Client: My target is an archaeal ArnR1-like winged helix-turn-helix domain-containing protein: MAAGYRTHVSIIADILSTAKQYSYEGYDSGATVTHLIRKANVPYQRLSSIVSTLTQSGLLYENSAKYKISEKGIEFLKAYSEFKEFAESFGLKI

The starting binder is an antibody Fv: VH: QVQLVQSGAEVKKPGSSVKVSCKASGGFFYFLAIHWVRQAPGQGLEWMGEIAIFLDKADYNQRFKGRVTITADESTSTAYMELSSLRSEDTAVYYCARIFLLLEIHALDIWGQGTLVTVSS VL: DIVMTQTPLSLSVTPGQPASISCRSSQSLVDSDGGTRLHWYLQKPGQSPQLLIYEVSNRFSGVPDRFSGSGSGTDFTLKISRVEAEDVGVYYCMQSLQKPYTFGQGTKLEIK

Folding the sequences together gives this model.
């Protein structure tokens, strides 16, 4: 695997994990765009496109510029973790 | 084993519909995009559309707008392509093929065996 | 749509001789990640297409090293250093940068 490798899907996982972290904190919960940019480490335009896709597909909820993970988003993270475990059983680090 | 297995050949009349299935094996169906490509007799390859499984989101070649529907059933690891309002020029072999979204290949790396659809009066 | 143009459309090659197939795209195939979304497929008689080369120059698993790809931007080449009988079929270039994904017209390779 080439140095600096990041899949589009791994960026999605970072976004959803961040949203998950902020979904359980207080009544004004949810990740801001600033939280997502910092964790995803991608340009704003790319982040905005990904978040729009995830919201339209129901992996994220948006309310008042805050983003919360949905049940479908939690299932994504579970499936992604299972793939990582599978890959690690063959000596691959993801 | 990583493979895509398609449903069998079909003979259809003009104006009818056909639905072709594509069953994936080898795990991780959730992280596939299943694409559909057709090939008329003696002709080249024509991309019809795709579905990204984890998004449940289909995108279509505009040339087929309104006639193609692509769906998937995660519980059976099966994608479907339905082509409606069939015409004689829709006679072709229909292939499913995959992109595995967790790798940086970005190409259709595994193809189904093809399904011949013959449209004749 | 991105137009993919292959030349030649037909090749007749003596076994053991090299072959070269050109593919030109109507616009750059370089993606935002710096990768180039150009791939090569072979369709042997009576078979499904099979991936040969992905991302310009990477041989897919199981593809013999006599196959190589090169190019950049809009101009790409597939080379076979020594053509064998099993190489007969139709070769397609394909772009996966922009939907609809598009293929070249195909290049039929035959043995003389």
């Amino acid at each position: 695997m080439a140095a600096g490798y990041r899949t589009h899907v791994s960026i999605i996982a970072d976004i959803l994990s961040t949203a998950k972290q902020y979904s359980y904190e207080g009544y004004d919960s949810g990740a801001t765009v600033t939280h997502l940019i910092r964790k995803a480490n991608v340009p704003y335009q790319r982040l905005s496109s990904i978040v729009s896709t995830l919201t339209q597909s129901g992996l994220l909820y948006e309310n008042s510029a805050k983003y919360k993970i949905s049940e479908k988003g939690i299932e994504f993270l579970k499936a992604y973790s299972e793939f990582k475990e599978f890959a690690e059983s063959f000596g691959l680090k993801i | 084993q990583v493979q895509l297995v398609q449903s069998g050949a079909e003979v259809k009349k003009p104006g009818s519909s056909v639905k072709v299935s594509c069953k994936a094996s080898g795990g991780f169906f959730y992280f596939l995009a299943i694409h559909w490509v057709r090939q008329a007799p003696g002709q080249g390859l024509e991309w019809m559309g795709e579905i990204a499984i984890f998004l449940d989101k289909a995108d279509y070649n505009q040339r087929f707008k309104g006639r193609v529907t692509i769906t998937a059933d995660e519980s059976t690891s099966t994608a479907y392509m339905e082509l409606s309002s069939l015409r004689s020029e829709d006679t072709a072999v229909y292939y499913c093929a995959r992109i595995f979204l967790l790798l940086e290949i970005h190409a259709l790396d595994i193809w189904g065996q093809g399904t011949l659809v013959t449209v004749s009066s | 749509d991105i137009v993919m143009t292959q030349t030649p459309l037909s090749l007749s090659v003596t076994p053991g001789q090299p072959a070269s197939i050109s593919c030109r795209s109507s616009q750059s195939l370089v993606d935002s990640d710096g990768g180039t979304r150009l791939h090569w497929y072979l369709q042997k008689p009576g078979q499904s297409p099979q991936l040969l080369i992905y991302e310009v120059s990477n041989r897919f698993s199981g593809v013999p090293d006599r196959f190589s790809g090169s190019g950049s931007g809009t101009d790409f080449t597939l080379k076979i250093s020594r053509v064998e009988a099993e190489d007969v079929g139709v070769y397609y270039c394909m772009q996966s940068l922009q939907k609809p994904y598009t293929f070249g017209q195909g290049t039929k390779l035959e043995i003389k």

Where do they meet?

Consultant: On a largely helical, hydrophobic face of the target, including V9, I12, L59, F76, A79, Y80, F83 and F86, beside an N-terminal loop. The three VH CDRs cover it mainly with aromatics and leucines. Numbering is sequential along each chain. All structures and binding effects here are computed rather than measured, and may be mistaken.

Client: What happens in the first round, with VH L55D?

Consultant: Computed binding goes down sharply. In CDR-H2, L55 rests against target T53 and S57, with a backbone hydrogen bond to S57. The aspartate variant has no reliable pose, plausibly because a charge is costly to shield from water there. The starting design remains the parent, our running best.

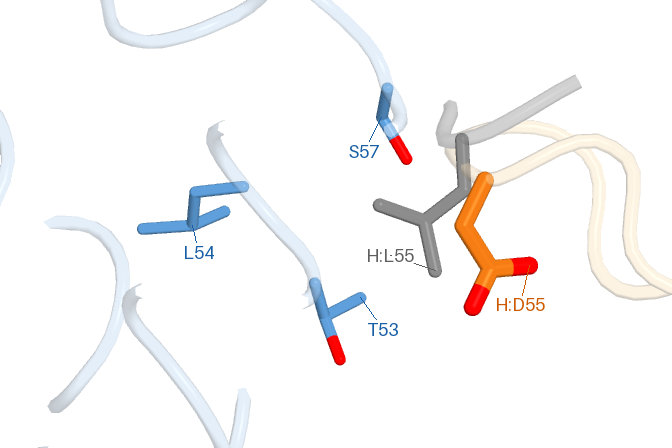
VH L55D near target T53, L54 and S57, with the old side chain gray, the new one orange and target residues blue. These views use one predicted model apiece and draw its polar contacts as dashes; some don't hold up in repeat predictions, and the text doesn't count them.

Client: And VH Y30L with F100N?

Consultant: The pair ranks far worse. Y30 in CDR-H1 lies against target F76 and A79, while F100 in CDR-H3 meets F83. Removing both rings probably costs aromatic packing, but the variant cannot be placed with confidence.

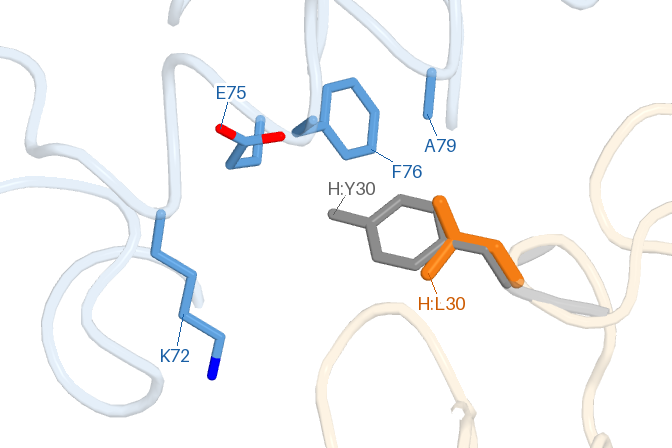
VH Y30L laid onto the parent's pose, near target F76 and A79.

Client: What about VH L101G and L102I?

Consultant: They are computed to be strongly unfavorable. In CDR-H3, L101 only grazes target V9, whereas L102 nestles among V9, Y80 and F83. Glycine may loosen the loop and isoleucine may fit differently, though no trustworthy pose emerges to show either.

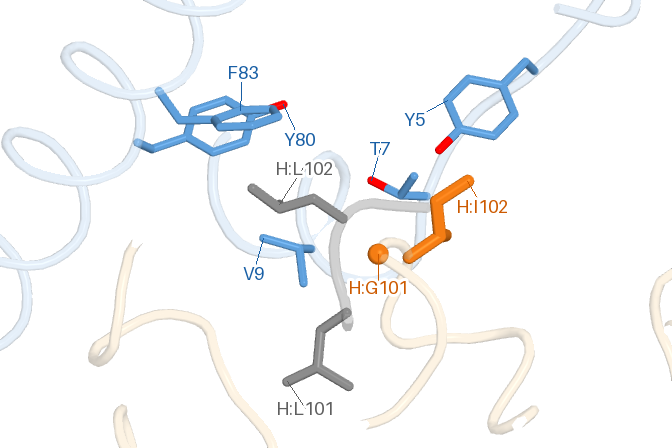
VH L101G and L102I overlaid on the parent's pose, near target V9, Y80 and F83.

Client: Suppose those positions take VH L101V and L102Y instead?

Consultant: This also ranks far worse, with its placement uncertain. Tyrosine could be too bulky for leucine's spot against target V9, Y80 and F83, but the neighboring valine may contribute too.

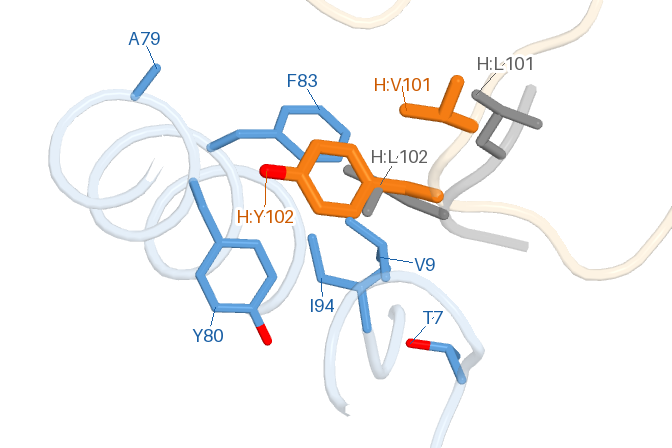
VH L101V and L102Y with target V9, Y80 and F83.

Client: How do VH Y30L and L103V fare with VL G34W and R37S?

Consultant: Computed binding falls a long way. VH L30 keeps target F76 but loses the tyrosine's contact with A79. VL W34 only brushes target Y5, and VH 103 and VL 37 have no lasting contact before or after. The smaller footprint at VH 30 is one possible cause.

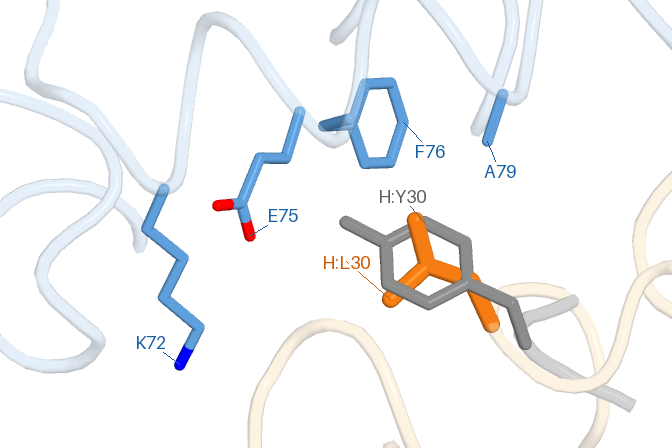
VH Y30L beside target E75, F76 and A79.

Client: What of VH F28V, F31W, L102F and E104G?

Consultant: That set is expected to reduce affinity greatly. All four contact the target in the parent: F28 meets F83 and F86; F31 sits among V9, F76, A79 and Y80; L102 shares that patch; and E104 lies along Y5 and T7. Shrinking two and enlarging two may spoil the fit, but the new contacts are unresolved.

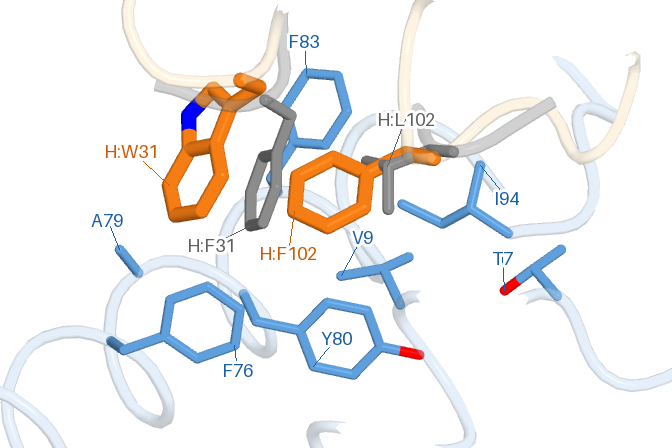
VH F31W and L102F among target V9, F76, Y80 and F83.

Client: And VH Y30F with F100M?

Consultant: They rank far below the parent, without a dependable pose. VH 30 loses its hydroxyl beside target F76, and VH 100 loses its ring against F83. Both replacements are nonpolar, suggesting that hydrophobicity alone is insufficient at one or both positions.

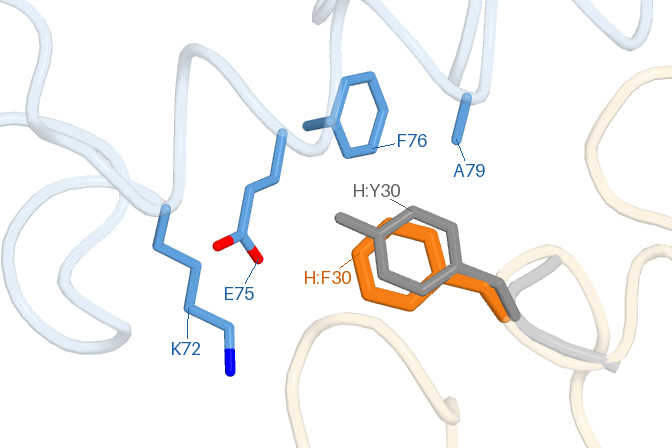
VH Y30F near target K72, E75, F76 and A79.

Client: What does VH E104L do alone?

Consultant: It is computed to be highly unfavorable. This CDR-H3 glutamate leans on target Y5 and T7, and with leucine the binding geometry becomes uncertain. An acid may suit this polar loop better, particularly with target R6 nearby.

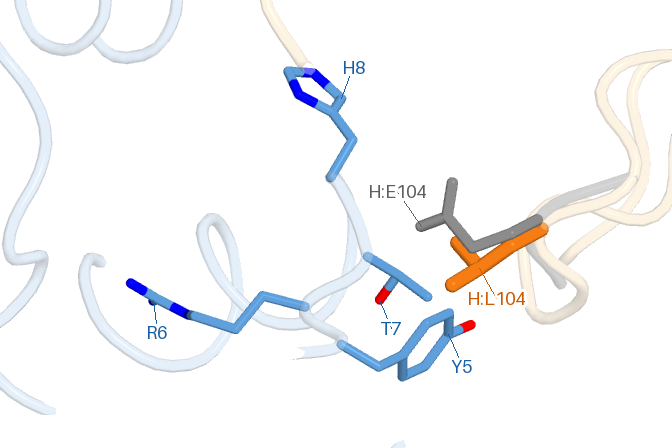
VH E104L laid onto the parent's pose, beside target Y5, R6, T7 and H8.

Client: What about VL R37L?

Consultant: It ranks better and becomes the parent. Neither side chain at this CDR-L1 position holds a steady target contact. The pose shifts, however: VL D33 gains a salt bridge to target R46, while VH E104 leaves target T7. The benefit looks indirect, perhaps from removing a positive charge from a loop that approaches a target arginine.

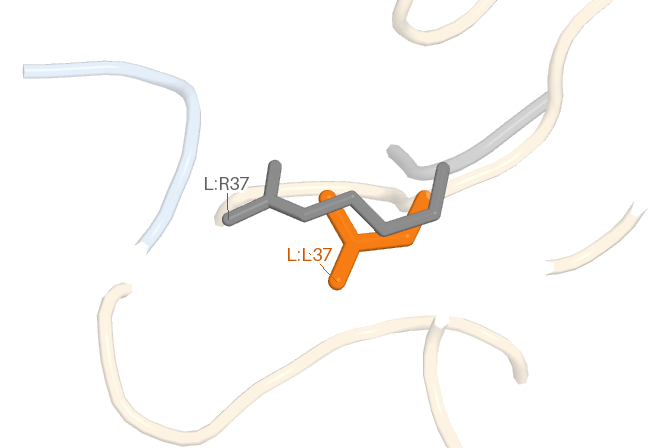
VL R37L, with no target residue close enough to draw.

Client: On that parent, how do VH F54W and VL D31N fare?

Consultant: Computed binding drops steeply. F54 in CDR-H2 fits against target I12, L59 and F76, but tryptophan retains only F76. VL 31 loses its faint touch on target G4. As the pose moves, VH L101 and E104 gain packing, but the S57 hydrogen bond, the R46 salt bridge and VH F100's contact with F83 disappear. The larger ring may not fit, although the two changes are not separated.

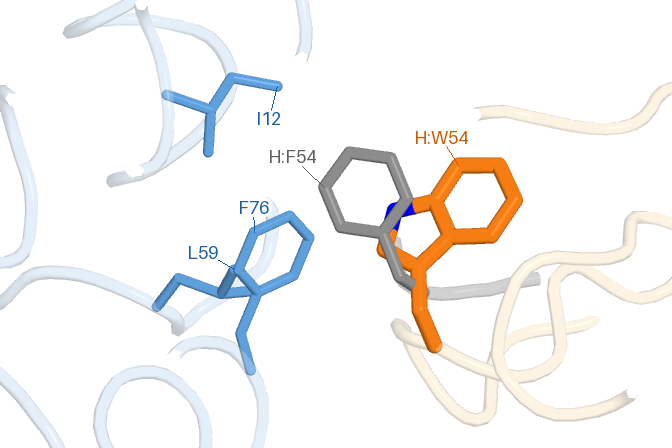
VH F54W with target I12, L59 and F76.

Client: And VH A52V with VL S32E?

Consultant: These are expected to enhance affinity, and both carry forward. VL S32 has no stable contact, whereas the longer, negatively charged glutamate lies against target R46 and forms a salt bridge. VH 52, in CDR-H2, stays off the target either way. The bridge is the likelier explanation, but valine could help by shaping its loop.

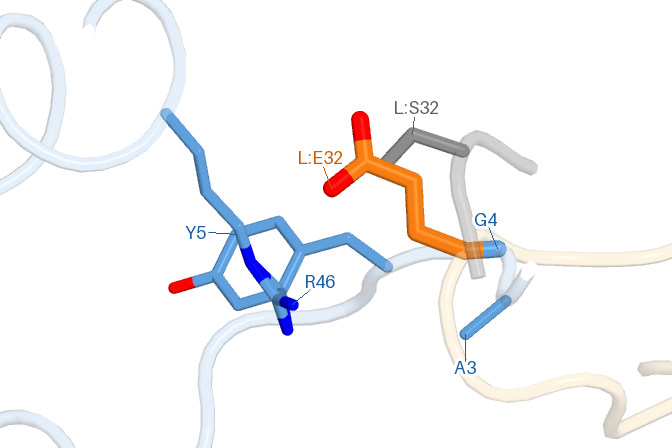
VL S32E near target G4, Y5 and R46.

Client: What happens when VH L55D comes with VL G34D?

Consultant: The combination ranks far worse. VH D55 gives up leucine's packing and backbone hydrogen bond, merely skimming target S57 and K72. VL 34 trades a marginal contact with target A3 for one with R46. In the shifted pose, VL D33 gains packing on R46, but VH F54 loses target I12 and VH E74 nears the like-charged target E75. This fits a preference for nonpolar VH 55.

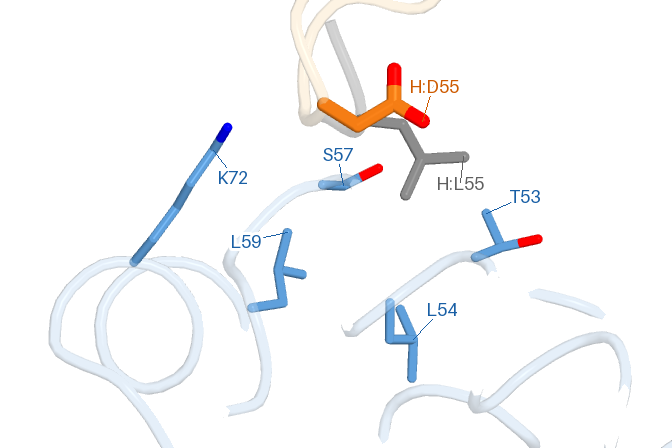
VH L55D beside target T53, S57 and K72.

Client: How about VH F31V and E104D, plus VL D31R and G34A?

Consultant: Computed binding goes down heavily, and no credible pose remains. Valine probably cannot fill VH F31's space among target V9, F76, A79 and Y80. VL D31 rests on target Y5 in this parent, so arginine there might disturb that contact or repel nearby target arginines. The other two positions have little contact to lose.

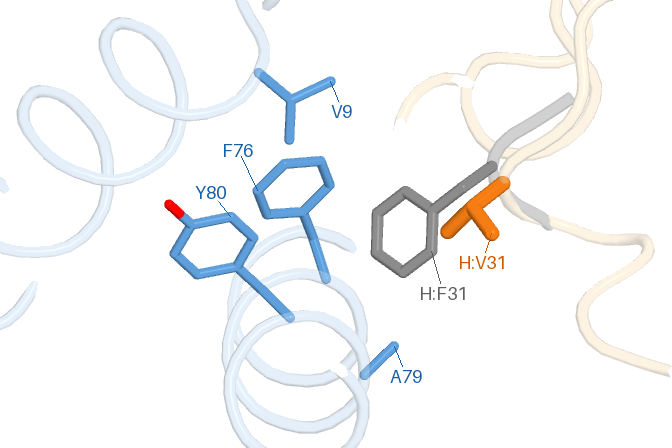
VH F31V overlaid on the parent's pose, among target V9, F76, A79 and Y80.

Client: What about VH L102P with VL G35K, L97V and K99L?

Consultant: Computed binding goes up, making this the parent. Proline keeps target F83 but gives up V9 and Y80. Meanwhile, VH F31 extends to F83, and VL E32 gains a hydrogen bond to the backbone of target R6. In CDR-L3, V97 now grazes target G4; VL 35 and 99 still make no steady contact. Proline may stiffen CDR-H3 in a useful shape, but credit belongs to the set.

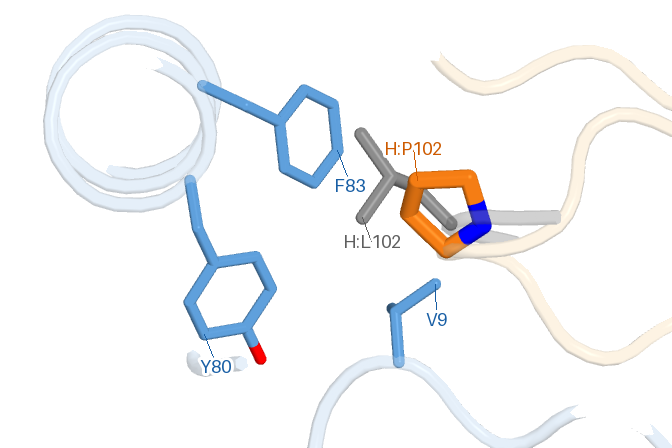
VH L102P with target V9, Y80 and F83.

Client: And VH F31H, F100M, L101F and H106Y?

Consultant: Together they are computed to be very unfavorable. In the parent, F31 fills the hydrophobic patch, F100 meets target F83, L101 touches target T7, and H106 both packs against and hydrogen-bonds to target R6. The variant's contacts are uncertain. A more polar ring at VH 31 or a lost R6 bond could each matter.

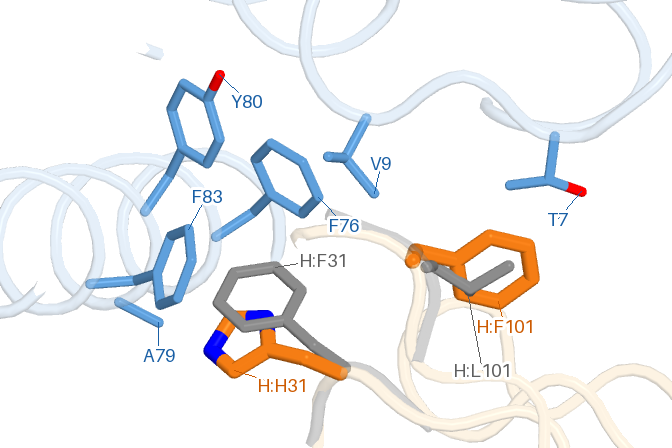
VH F31H and L101F laid onto the parent's pose, near target T7, V9, F76 and F83.

Client: What does VH L55K do?

Consultant: It is expected to reduce affinity substantially. Lysine still lies against target T53 and adds a hydrogen bond to T7, but loses both interactions with S57. VH Y30 also loses its hydrogen bond to the backbone of target F76, and VH K57 leaves T53. Either charge thus seems a poor substitute for leucine.

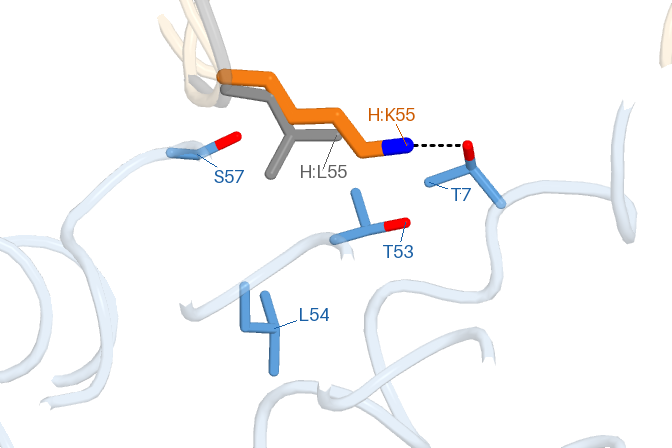
VH L55K near target T7, T53 and S57.

Client: And VH E104D by itself?

Consultant: It ranks about the same, so the parent stays. E104 has no persistent contact in this parent, while aspartate forms a salt bridge to target R6. The cost of shedding water may offset that attraction.

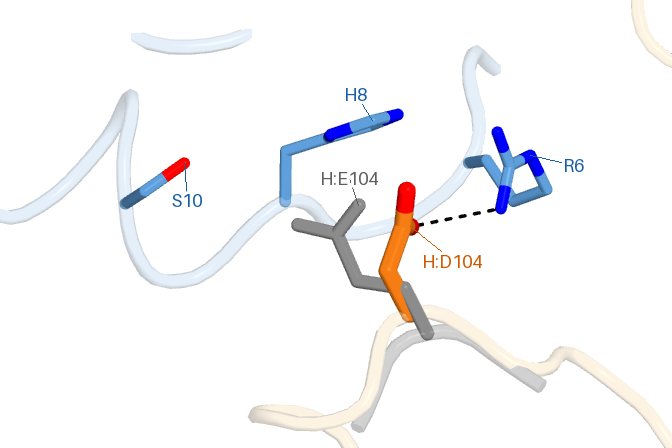
VH E104D beside target R6, H8 and S10.

Client: What about VH F31P and F54M with VL D33G and L37V?

Consultant: That variant ranks far worse and cannot be reliably positioned. It removes both VH rings, which share target F76, and the VL D33 side chain, where the parent bonds to target H8 and R46. VL L37 only brushes target R6. Lost packing and lost charge pairing may both contribute.

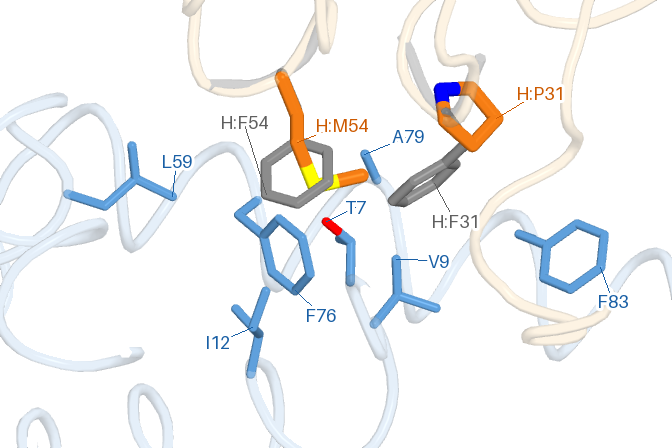
VH F31P and F54M overlaid on the parent's pose, near target V9, I12, L59 and F76.

Client: Which design is best overall?

Consultant: The parent from round fourteen, carrying VH A52V and L102P with VL S32E, G35K, R37L, L97V and K99L. It ranks far better than the start, and its interface is confidently predicted.

Its sequence is: VH: QVQLVQSGAEVKKPGSSVKVSCKASGGFFYFLAIHWVRQAPGQGLEWMGEIVIFLDKADYNQRFKGRVTITADESTSTAYMELSSLRSEDTAVYYCARIFLPLEIHALDIWGQGTLVTVSS VL: DIVMTQTPLSLSVTPGQPASISCRSSQSLVDEDGKTLLHWYLQKPGQSPQLLIYEVSNRFSGVPDRFSGSGSGTDFTLKISRVEAEDVGVYYCMQSVQLPYTFGQGTKLEIK

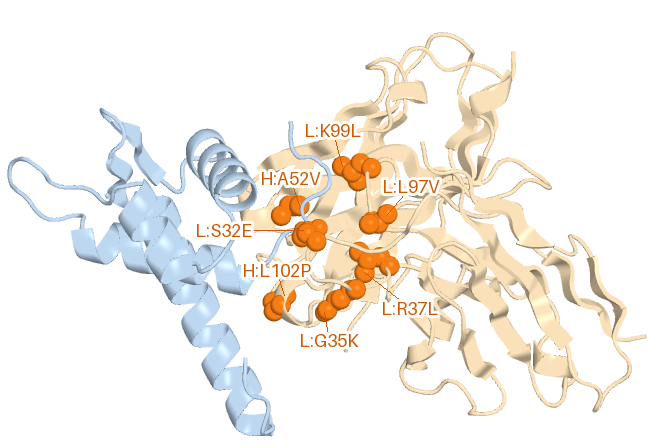
The final complex, with the target pale blue, the binder pale orange and side chains that differ from the start as orange spheres.

Client: So what does this target want from a binder?

Consultant: The predictions favor an aromatic core on the target's helices: VH F28 and F100 against F83, VH Y30 against F76 and A79, VH F31 among V9, F76, A79, Y80 and F83, and VH F54 against I12, L59 and F76. These rings change only in combinations, so their individual importance is inferred. Beside them, leucine is preferred at VH 55, against target T53 and S57, and proline is accommodated at VH 102.

At the polar edge, the predictions favor acids at VL 32 and 33 facing target R46, and leucine over arginine at VL 37. The best design also keeps VH H106 on target R6, and either acid serves at VH 104.

They argue against a charge at VH 55, leucine at VH 104, and combinations that shrink, enlarge or add polarity to the core rings. An extra salt bridge alone does not guarantee better computed binding.